# Substitutions in a nanobody against an LprI-like protein

The site on this Ralstonia solanacearum protein, which contains a lysozyme inhibitor LprI-like N-terminal domain, posed a mixed chemical problem. Its helices interleave aromatic and aliphatic side chains with charged ones, so a nanobody had to cover greasy surface without stranding polar groups. Every structure and binding effect described here was predicted by computation, not measured.

Target sequence: MKICASYHWEKEDIRLNRLYARSMEKAKEMGFETLLVQAQRAWLTYRDAVCLYEGQIGTGGGAYEGLYMLSCMETLTKERADHLAADLRE

Starting nanobody: QVQLQESGGGLVQAGGSLRLSCAASGTISDIIRMGWYRQAPGKEREFVATIFPLGLTLYADSVKGRFTISRDNAKNTVYLQMNSLKPEDTAVYYCAVTELTEGYDDYWGQGTQVTVSS

This is the structural model for those sequences.
């Protein structure tokens, strides 16, 4: 699926999705898939809440709300992807 | 796994409105985003709008201010209210969801035709 280039967080989302799928395969083999699902659900809730907050605070609801929100989404999604990548390097 | 049922497409005059709906069923509690894409003849599929579980929304620049995405989390249904429609909005509109428990897979609807006549 091709994502519009103006949404750089989508690049990180695609990367996260691939890394999560690999992490899930490993977790299932080890019997710990429920823990990974729980961790990912918690992280998704956190990311969305923080980025909604940062979008509002960064602009006071003004013209740049989407830019602050998108930057937040990109940053946090990249950080999570990097974390999963590090976990998989064993 | 996740099944998507779309409705609401049709023929409308420029300046008119349509509301698209898409209901998701199956492994519903783990849907992490729902959205709309569109594809005009001879063009690549393009992003229109997406909404996340807490209500965070993203829109393509071409539809901002005219389209509104919303979701009913209890029904796992996403809506696209399309106002001030233009001939360039003519496309097949696809519902898409991303679902966590199936390895972060994307699921797509069959598409619904929207035609805006001048």
């Amino acid at each position: 699926m091709k994502i519009c280039a103006s949404y750089h967080w989508e690049k990180e989302d695609i990367r996260l999705n691939r890394l999560y799928a690999r992490s899930m395969e490993k977790a299932k083999e080890m019997g710990f898939e429920t823990l990974l699902v729980q961790a990912q659900r918690a992280w998704l809730t956190y990311r969305d809440a923080v980025c909604l907050y940062e979008g509002q605070i960064g602009t006071g609801g003004g013209a740049y709300e989407g830019l602050y929100m998108l930057s937040c989404m990109e940053t946090l999604t990249k950080e999570r992807a990097d974390h999963l990548a590090a976990d998989l390097r064993e | 796994q996740v099944q998507l049922q779309e409705s609401g497409g049709g023929l409308v005059q420029a300046g008119g409105s349509l509301r698209l709906s898409c209901a998701a069923s199956g492994t519903i509690s783990d849907i992490i985003r729902m959205g709309w894409y569109r594809q005009a003849p001879g063009k690549e599929r393009e992003f229109v709008a997406t909404i996340f579980p807490l209500g965070l929304t993203l829109y393509a620049d071409s539809v901002k201010g005219r389209f509104t995405i919303s979701r009913d989390n209890a029904k796992n249904t996403v809506y696209l209210q399309m106002n001030s429609l233009k001939p360039e909005d003519t496309a097949v509109y696809y519902c898409a969801v991303t679902e966590l428990t199936e390895g972060y897979d994307d699921y797509w609807g069959q598409g619904t035709q929207v035609t805006v006549s001048s």

Numbering is sequential along each chain, with no antibody scheme. Each design was built on the incumbent, the best so far, and its substitutions were kept only if it displaced that incumbent.

Design 1. Y59G in CDR2 and T101E in CDR3 replaced residues with no persistent hold on the target. Together they made for an essentially unchanged binder in the prediction. E101 hydrogen-bonded to target Y20 through its backbone, which needs no particular side chain, and G59 only grazed the surface.

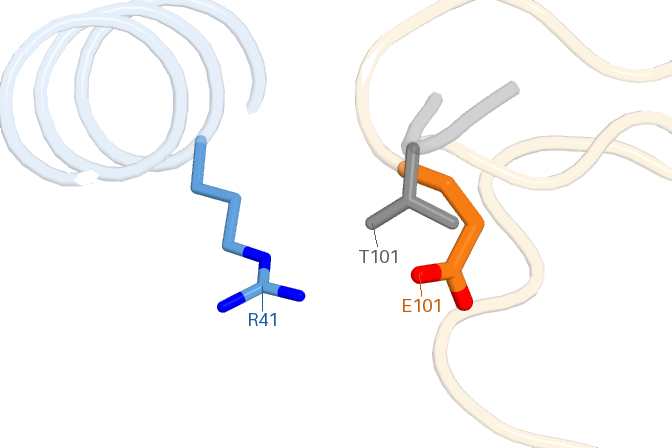
T101E is shown with target R41, with the old side chain gray, the new one orange and target residues blue, as in all close-ups. In every panel, a dashed line is a polar contact in that particular model; the text follows the consensus of the predictions, so the two can differ.

Design 2. L56N replaced a CDR2 leucine resting against target L52, M69 and M73, alongside Y59K and G103E at largely idle positions. The variant was predicted to bind about as well. N56 kept M69 and hydrogen-bonded to the target's D48 backbone, while K59 paired with target E65. Polar gains may have offset the lost hydrophobic contact.

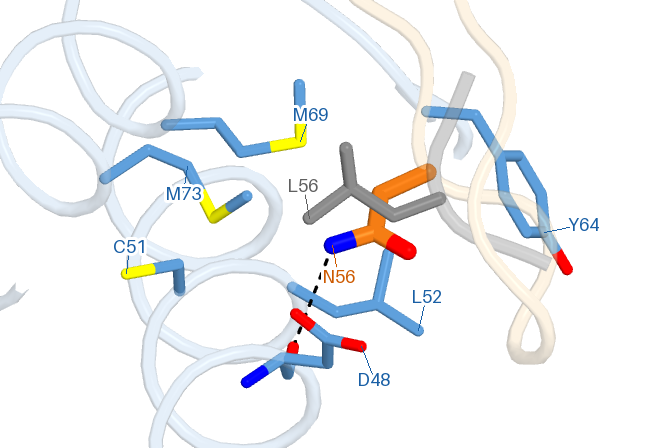
L56N is shown with target D48, L52, M69 and M73.

Design 3. P53L changed a CDR2 proline that brushed target D48, and L100T a CDR3 leucine lying against target Y20, Q40 and R41. With both, the binder was expected to bind far less tightly. The complex could not be placed reliably, so contacts offered no explanation.

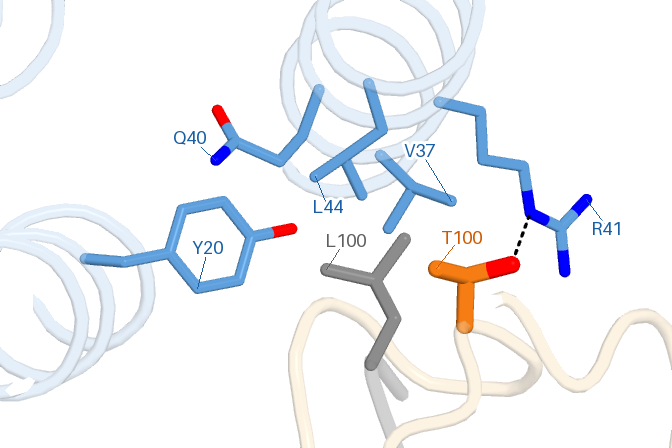
L100T is shown with target Y20, Q40, R41 and L44.

Design 4. I32L altered the CDR1 contact with target L44, and P53F put a ring beside target D48. In the prediction, the pair appeared to compromise binding. Again no trustworthy pose emerged. Designs 3 and 4 both put a large hydrophobe at binder position 53, which suggested limited room there without proving it.

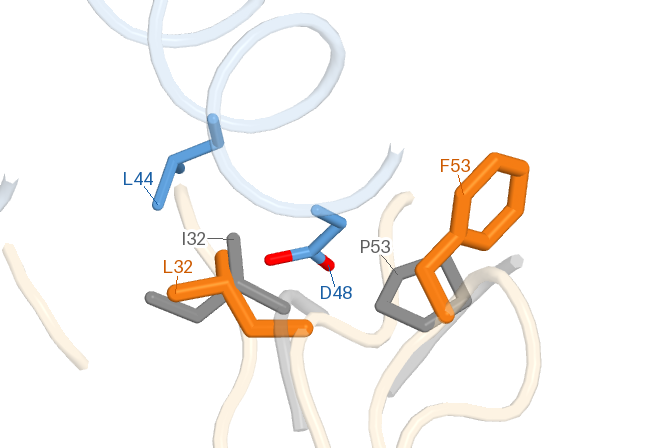
I32L and P53F are shown with target L44 and D48.

Design 5. L56P and L100R removed the leucines facing the target's L52/M69/M73 patch and its Y20/Q40/R41 patch. With them in place, predicted binding fell steeply. The pose was too uncertain to read, though proline could have distorted CDR2 and arginine would have brought a like charge toward target R41.

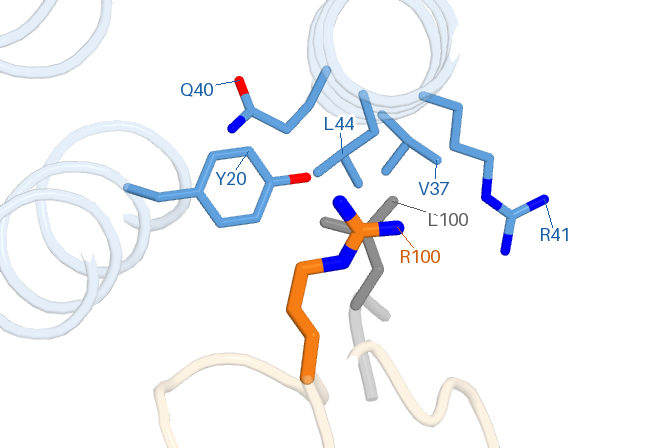
L100R is shown with target Y20, Q40, R41 and L44.

Design 6. P53S and L54V changed the CDR2 proline skimming target D48 and the leucine against target D48 and A49. They improved predicted binding, and this design became the incumbent. S53 hydrogen-bonded to D48 through both backbone and side chain, while V54 kept the leucine's partners. Serine offers an amide NH and a hydroxyl that proline lacks, a plausible source of the gain, although neither substitution was tested alone.

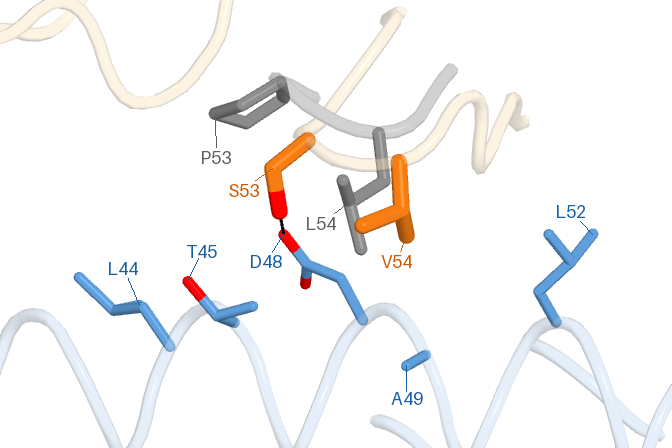
P53S and L54V are shown with target D48, A49 and L52.

Design 7. V54T added a hydroxyl beside target D48 and A49. Y104F removed one from a CDR3 tyrosine that lay against target N17, Y20 and Q40 and hydrogen-bonded to Q40. The two made for a worse predicted binder. F104 kept those neighbors but not the bond, and T54 bonded to D48 while binder S53 lost its side-chain bond there. Either loss could have mattered.

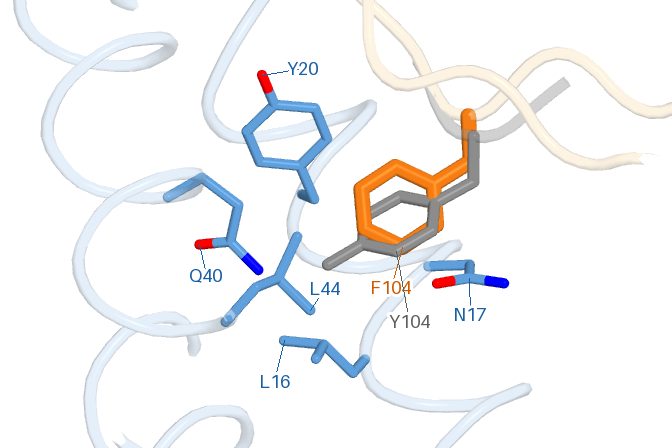
Y104F is shown with target N17, Y20 and Q40.

Design 8. G55N changed a glycine grazing target L52, L100F enlarged the leucine on target Y20, Q40 and R41, and E102L removed a glutamate that touched target M24 and salt-bridged to K28. The variant was predicted to bind worse. F100 added target L44, but L102 gave up M24 and K28, and binder S53 lost its side-chain bond. The polar losses probably outweighed the added contact.

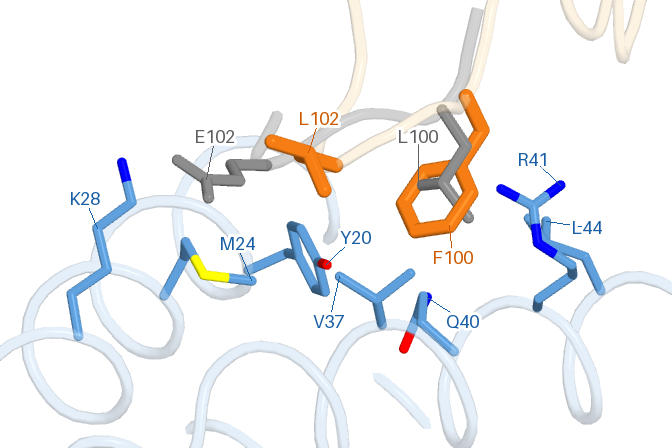
L100F and E102L are shown with target Y20, M24, K28 and R41.

Design 9. L56F enlarged a leucine now nestled among target D48, C51, L52, M69 and M73, and G103D added charge at a glycine skimming target Y20. The binder was expected to bind far less tightly. F56 retained only the methionines, and binder S53 lost its side-chain bond to D48. The ring may have displaced CDR2, while D103 hardly engaged the target.

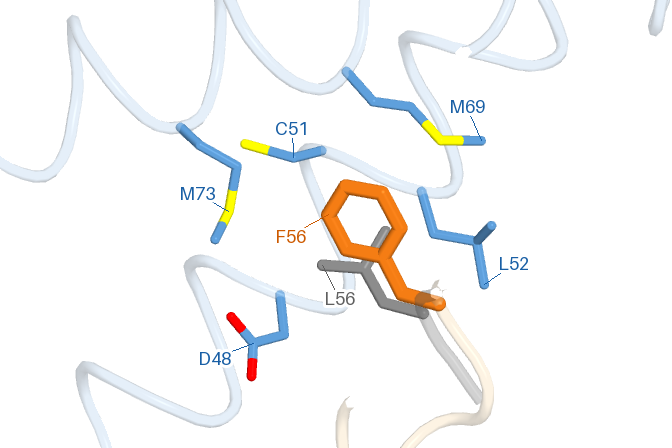
L56F is shown with target D48, C51, L52, M69 and M73.

Design 10. D30F replaced a CDR1 aspartate salt-bridged to target R41, and L58F a CDR2 leucine touching target M69 and L70. The pair appeared to boost predicted binding, and this design took over as incumbent. F30 lay against target R41 and L44, and F58 extended to target M73. Arginine's flat head and methionine's sulfur both suit aromatic partners, so either ring may have helped.

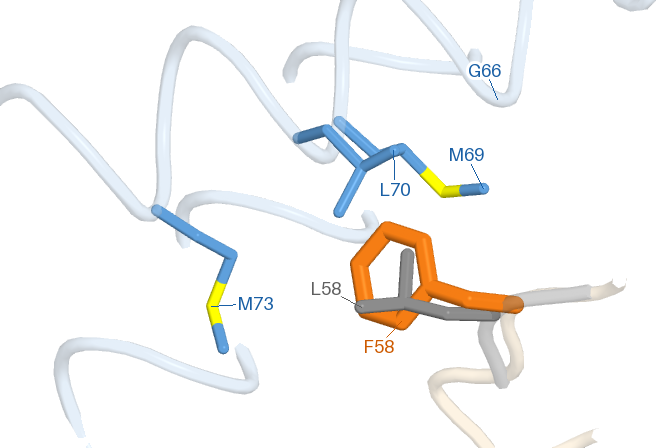
L58F is shown with target M69, L70 and M73.

Design 11. L56F returned at the leucine between target D48 and the methionines, now with Y104F at the tyrosine bonded to target Q40. With these in place, predicted binding fell. F56 kept most partners, but the Q40 bond and both bonds from binder S53 to D48 disappeared. Both F56 designs had thus disturbed S53, consistent with crowding.

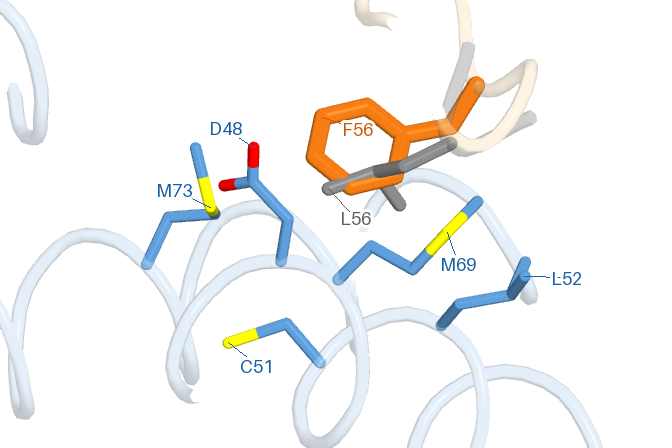
L56F is shown again with target D48, C51, L52, M69 and M73.

Design 12. S29T changed an unengaged CDR1 serine, and T101A a threonine whose backbone bonded to target Y20. They had no appreciable effect on predicted binding. T29 brushed target R41, A101 made a backbone bond to R41, and binder E102 took over the Y20 bond. Main-chain contacts apparently rearranged at little cost.

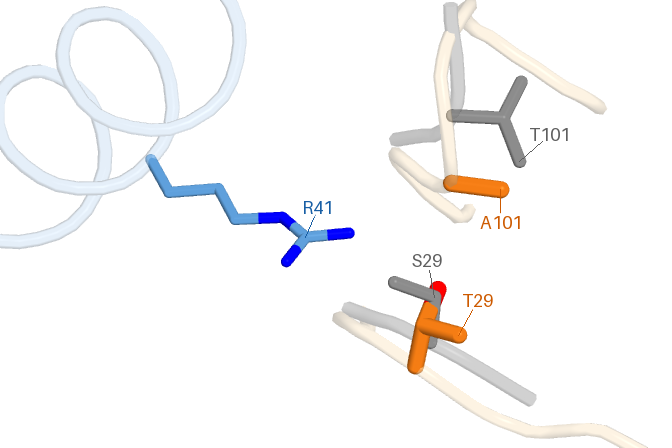
T101A and S29T are shown with target R41.

Design 13. S29T was paired with D106E in CDR3, and neither original residue had a lasting target contact. The result was a practically unchanged binder in the prediction. T29 again only grazed target R41 and E106 stayed unengaged, leaving little to gain or lose.

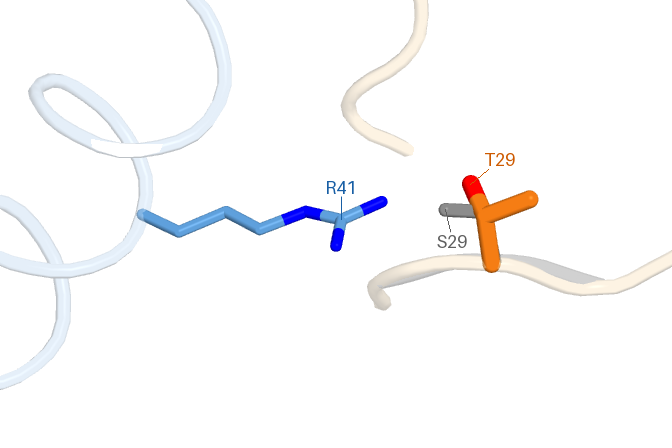
S29T is shown with target R41.

Design 14. F58P removed the ring covering target M69, L70 and M73, and G103A added a methyl near target Y20. The variant was predicted to bind far worse. P58 touched only L70, binder S53 lost both bonds to D48, and A103 stayed peripheral. Proline probably both uncovered the methionines and distorted CDR2.

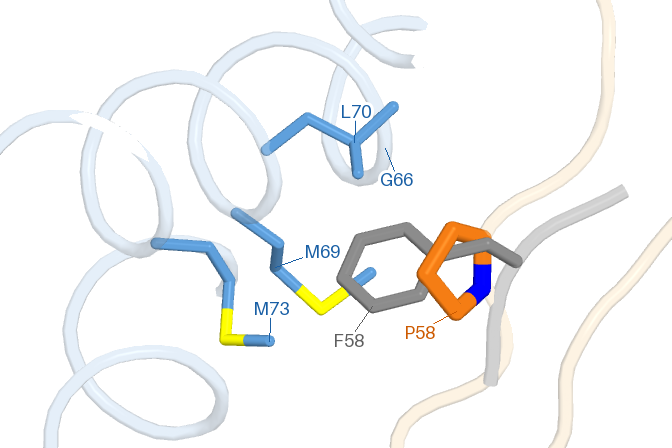
F58P is shown with target M69, L70 and M73.

Design 15. S29T and CDR3's T98S changed unengaged residues, while R33S removed a CDR1 arginine that touched target W9 and salt-bridged to D13. The binder was expected to bind more tightly, and it became the incumbent. T29 now hydrogen-bonded to target R41 and binder F52 reached target R47, while neither new serine held the target. Since S29T had twice accompanied no change, shedding the arginine may have let the loops settle, but the contacts did not establish this.

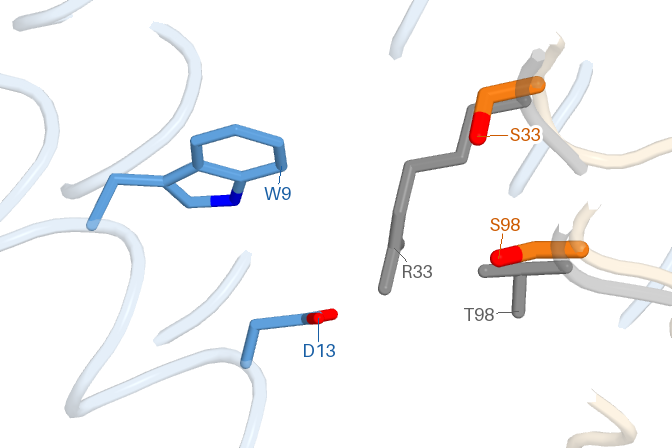
R33S and T98S are shown with target W9 and D13.

Design 16. G103K replaced the glycine skimming target Y20, and Y104P the tyrosine against target N17 and Y20 and bonded to Q40. The pair appeared to compromise predicted binding. P104 kept only Y20, K103 added nothing, and binder E102 left target M24 and K28, suggesting that CDR3 had shifted.

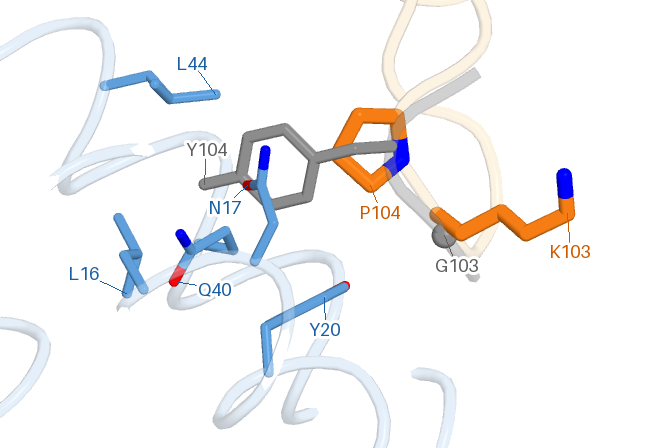
G103K and Y104P are shown with target N17, Y20 and Q40.

Design 15 was the best overall, carrying S29T, D30F, R33S, P53S, L54V, L58F and T98S. Its interface was confidently modelled, and its predicted binding far exceeded the starting nanobody's.

Final sequence: QVQLQESGGGLVQAGGSLRLSCAASGTITFIISMGWYRQAPGKEREFVATIFSVGLTFYADSVKGRFTISRDNAKNTVYLQMNSLKPEDTAVYYCAVSELTEGYDDYWGQGTQVTVSS

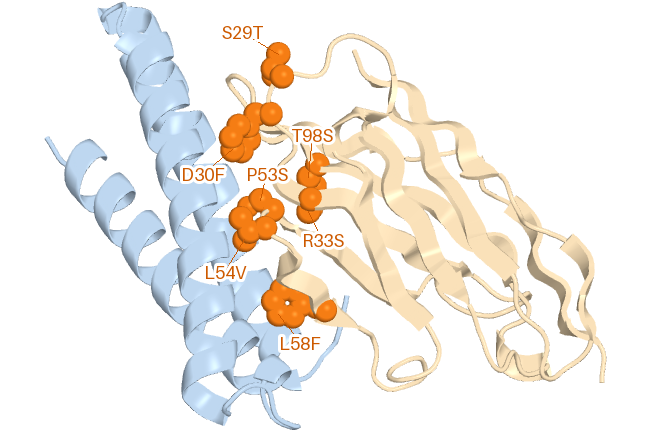
The final complex is shown with the target pale blue, the binder pale orange and the side chains that differ from the start as orange spheres.

The predictions favored a CDR2 that hydrogen-bonded to target D48 and covered the hydrophobic surface beside it. That meant serine at binder position 53, valine at 54, and phenylalanines at 52 and 58 around target M73. Leucine suited position 56, although asparagine was tolerated in one combination. In CDR1 they favored F30 and I32 against target L44, with T29 bonding to target R41. In CDR3 they favored keeping L100 against target Y20, Q40 and R41, E102 paired with target K28, and Y104 with its hydroxyl on target Q40.

The starting salt bridges from binder positions 30 and 33 were dispensable, and positions 59, 101 and 106 tolerated the changes tried. Because substitutions always came in groups, the warnings are inferences: the predictions disfavored large hydrophobes at 53, a ring at 56, prolines at 56, 58 or 104, and replacing L100 or Y104.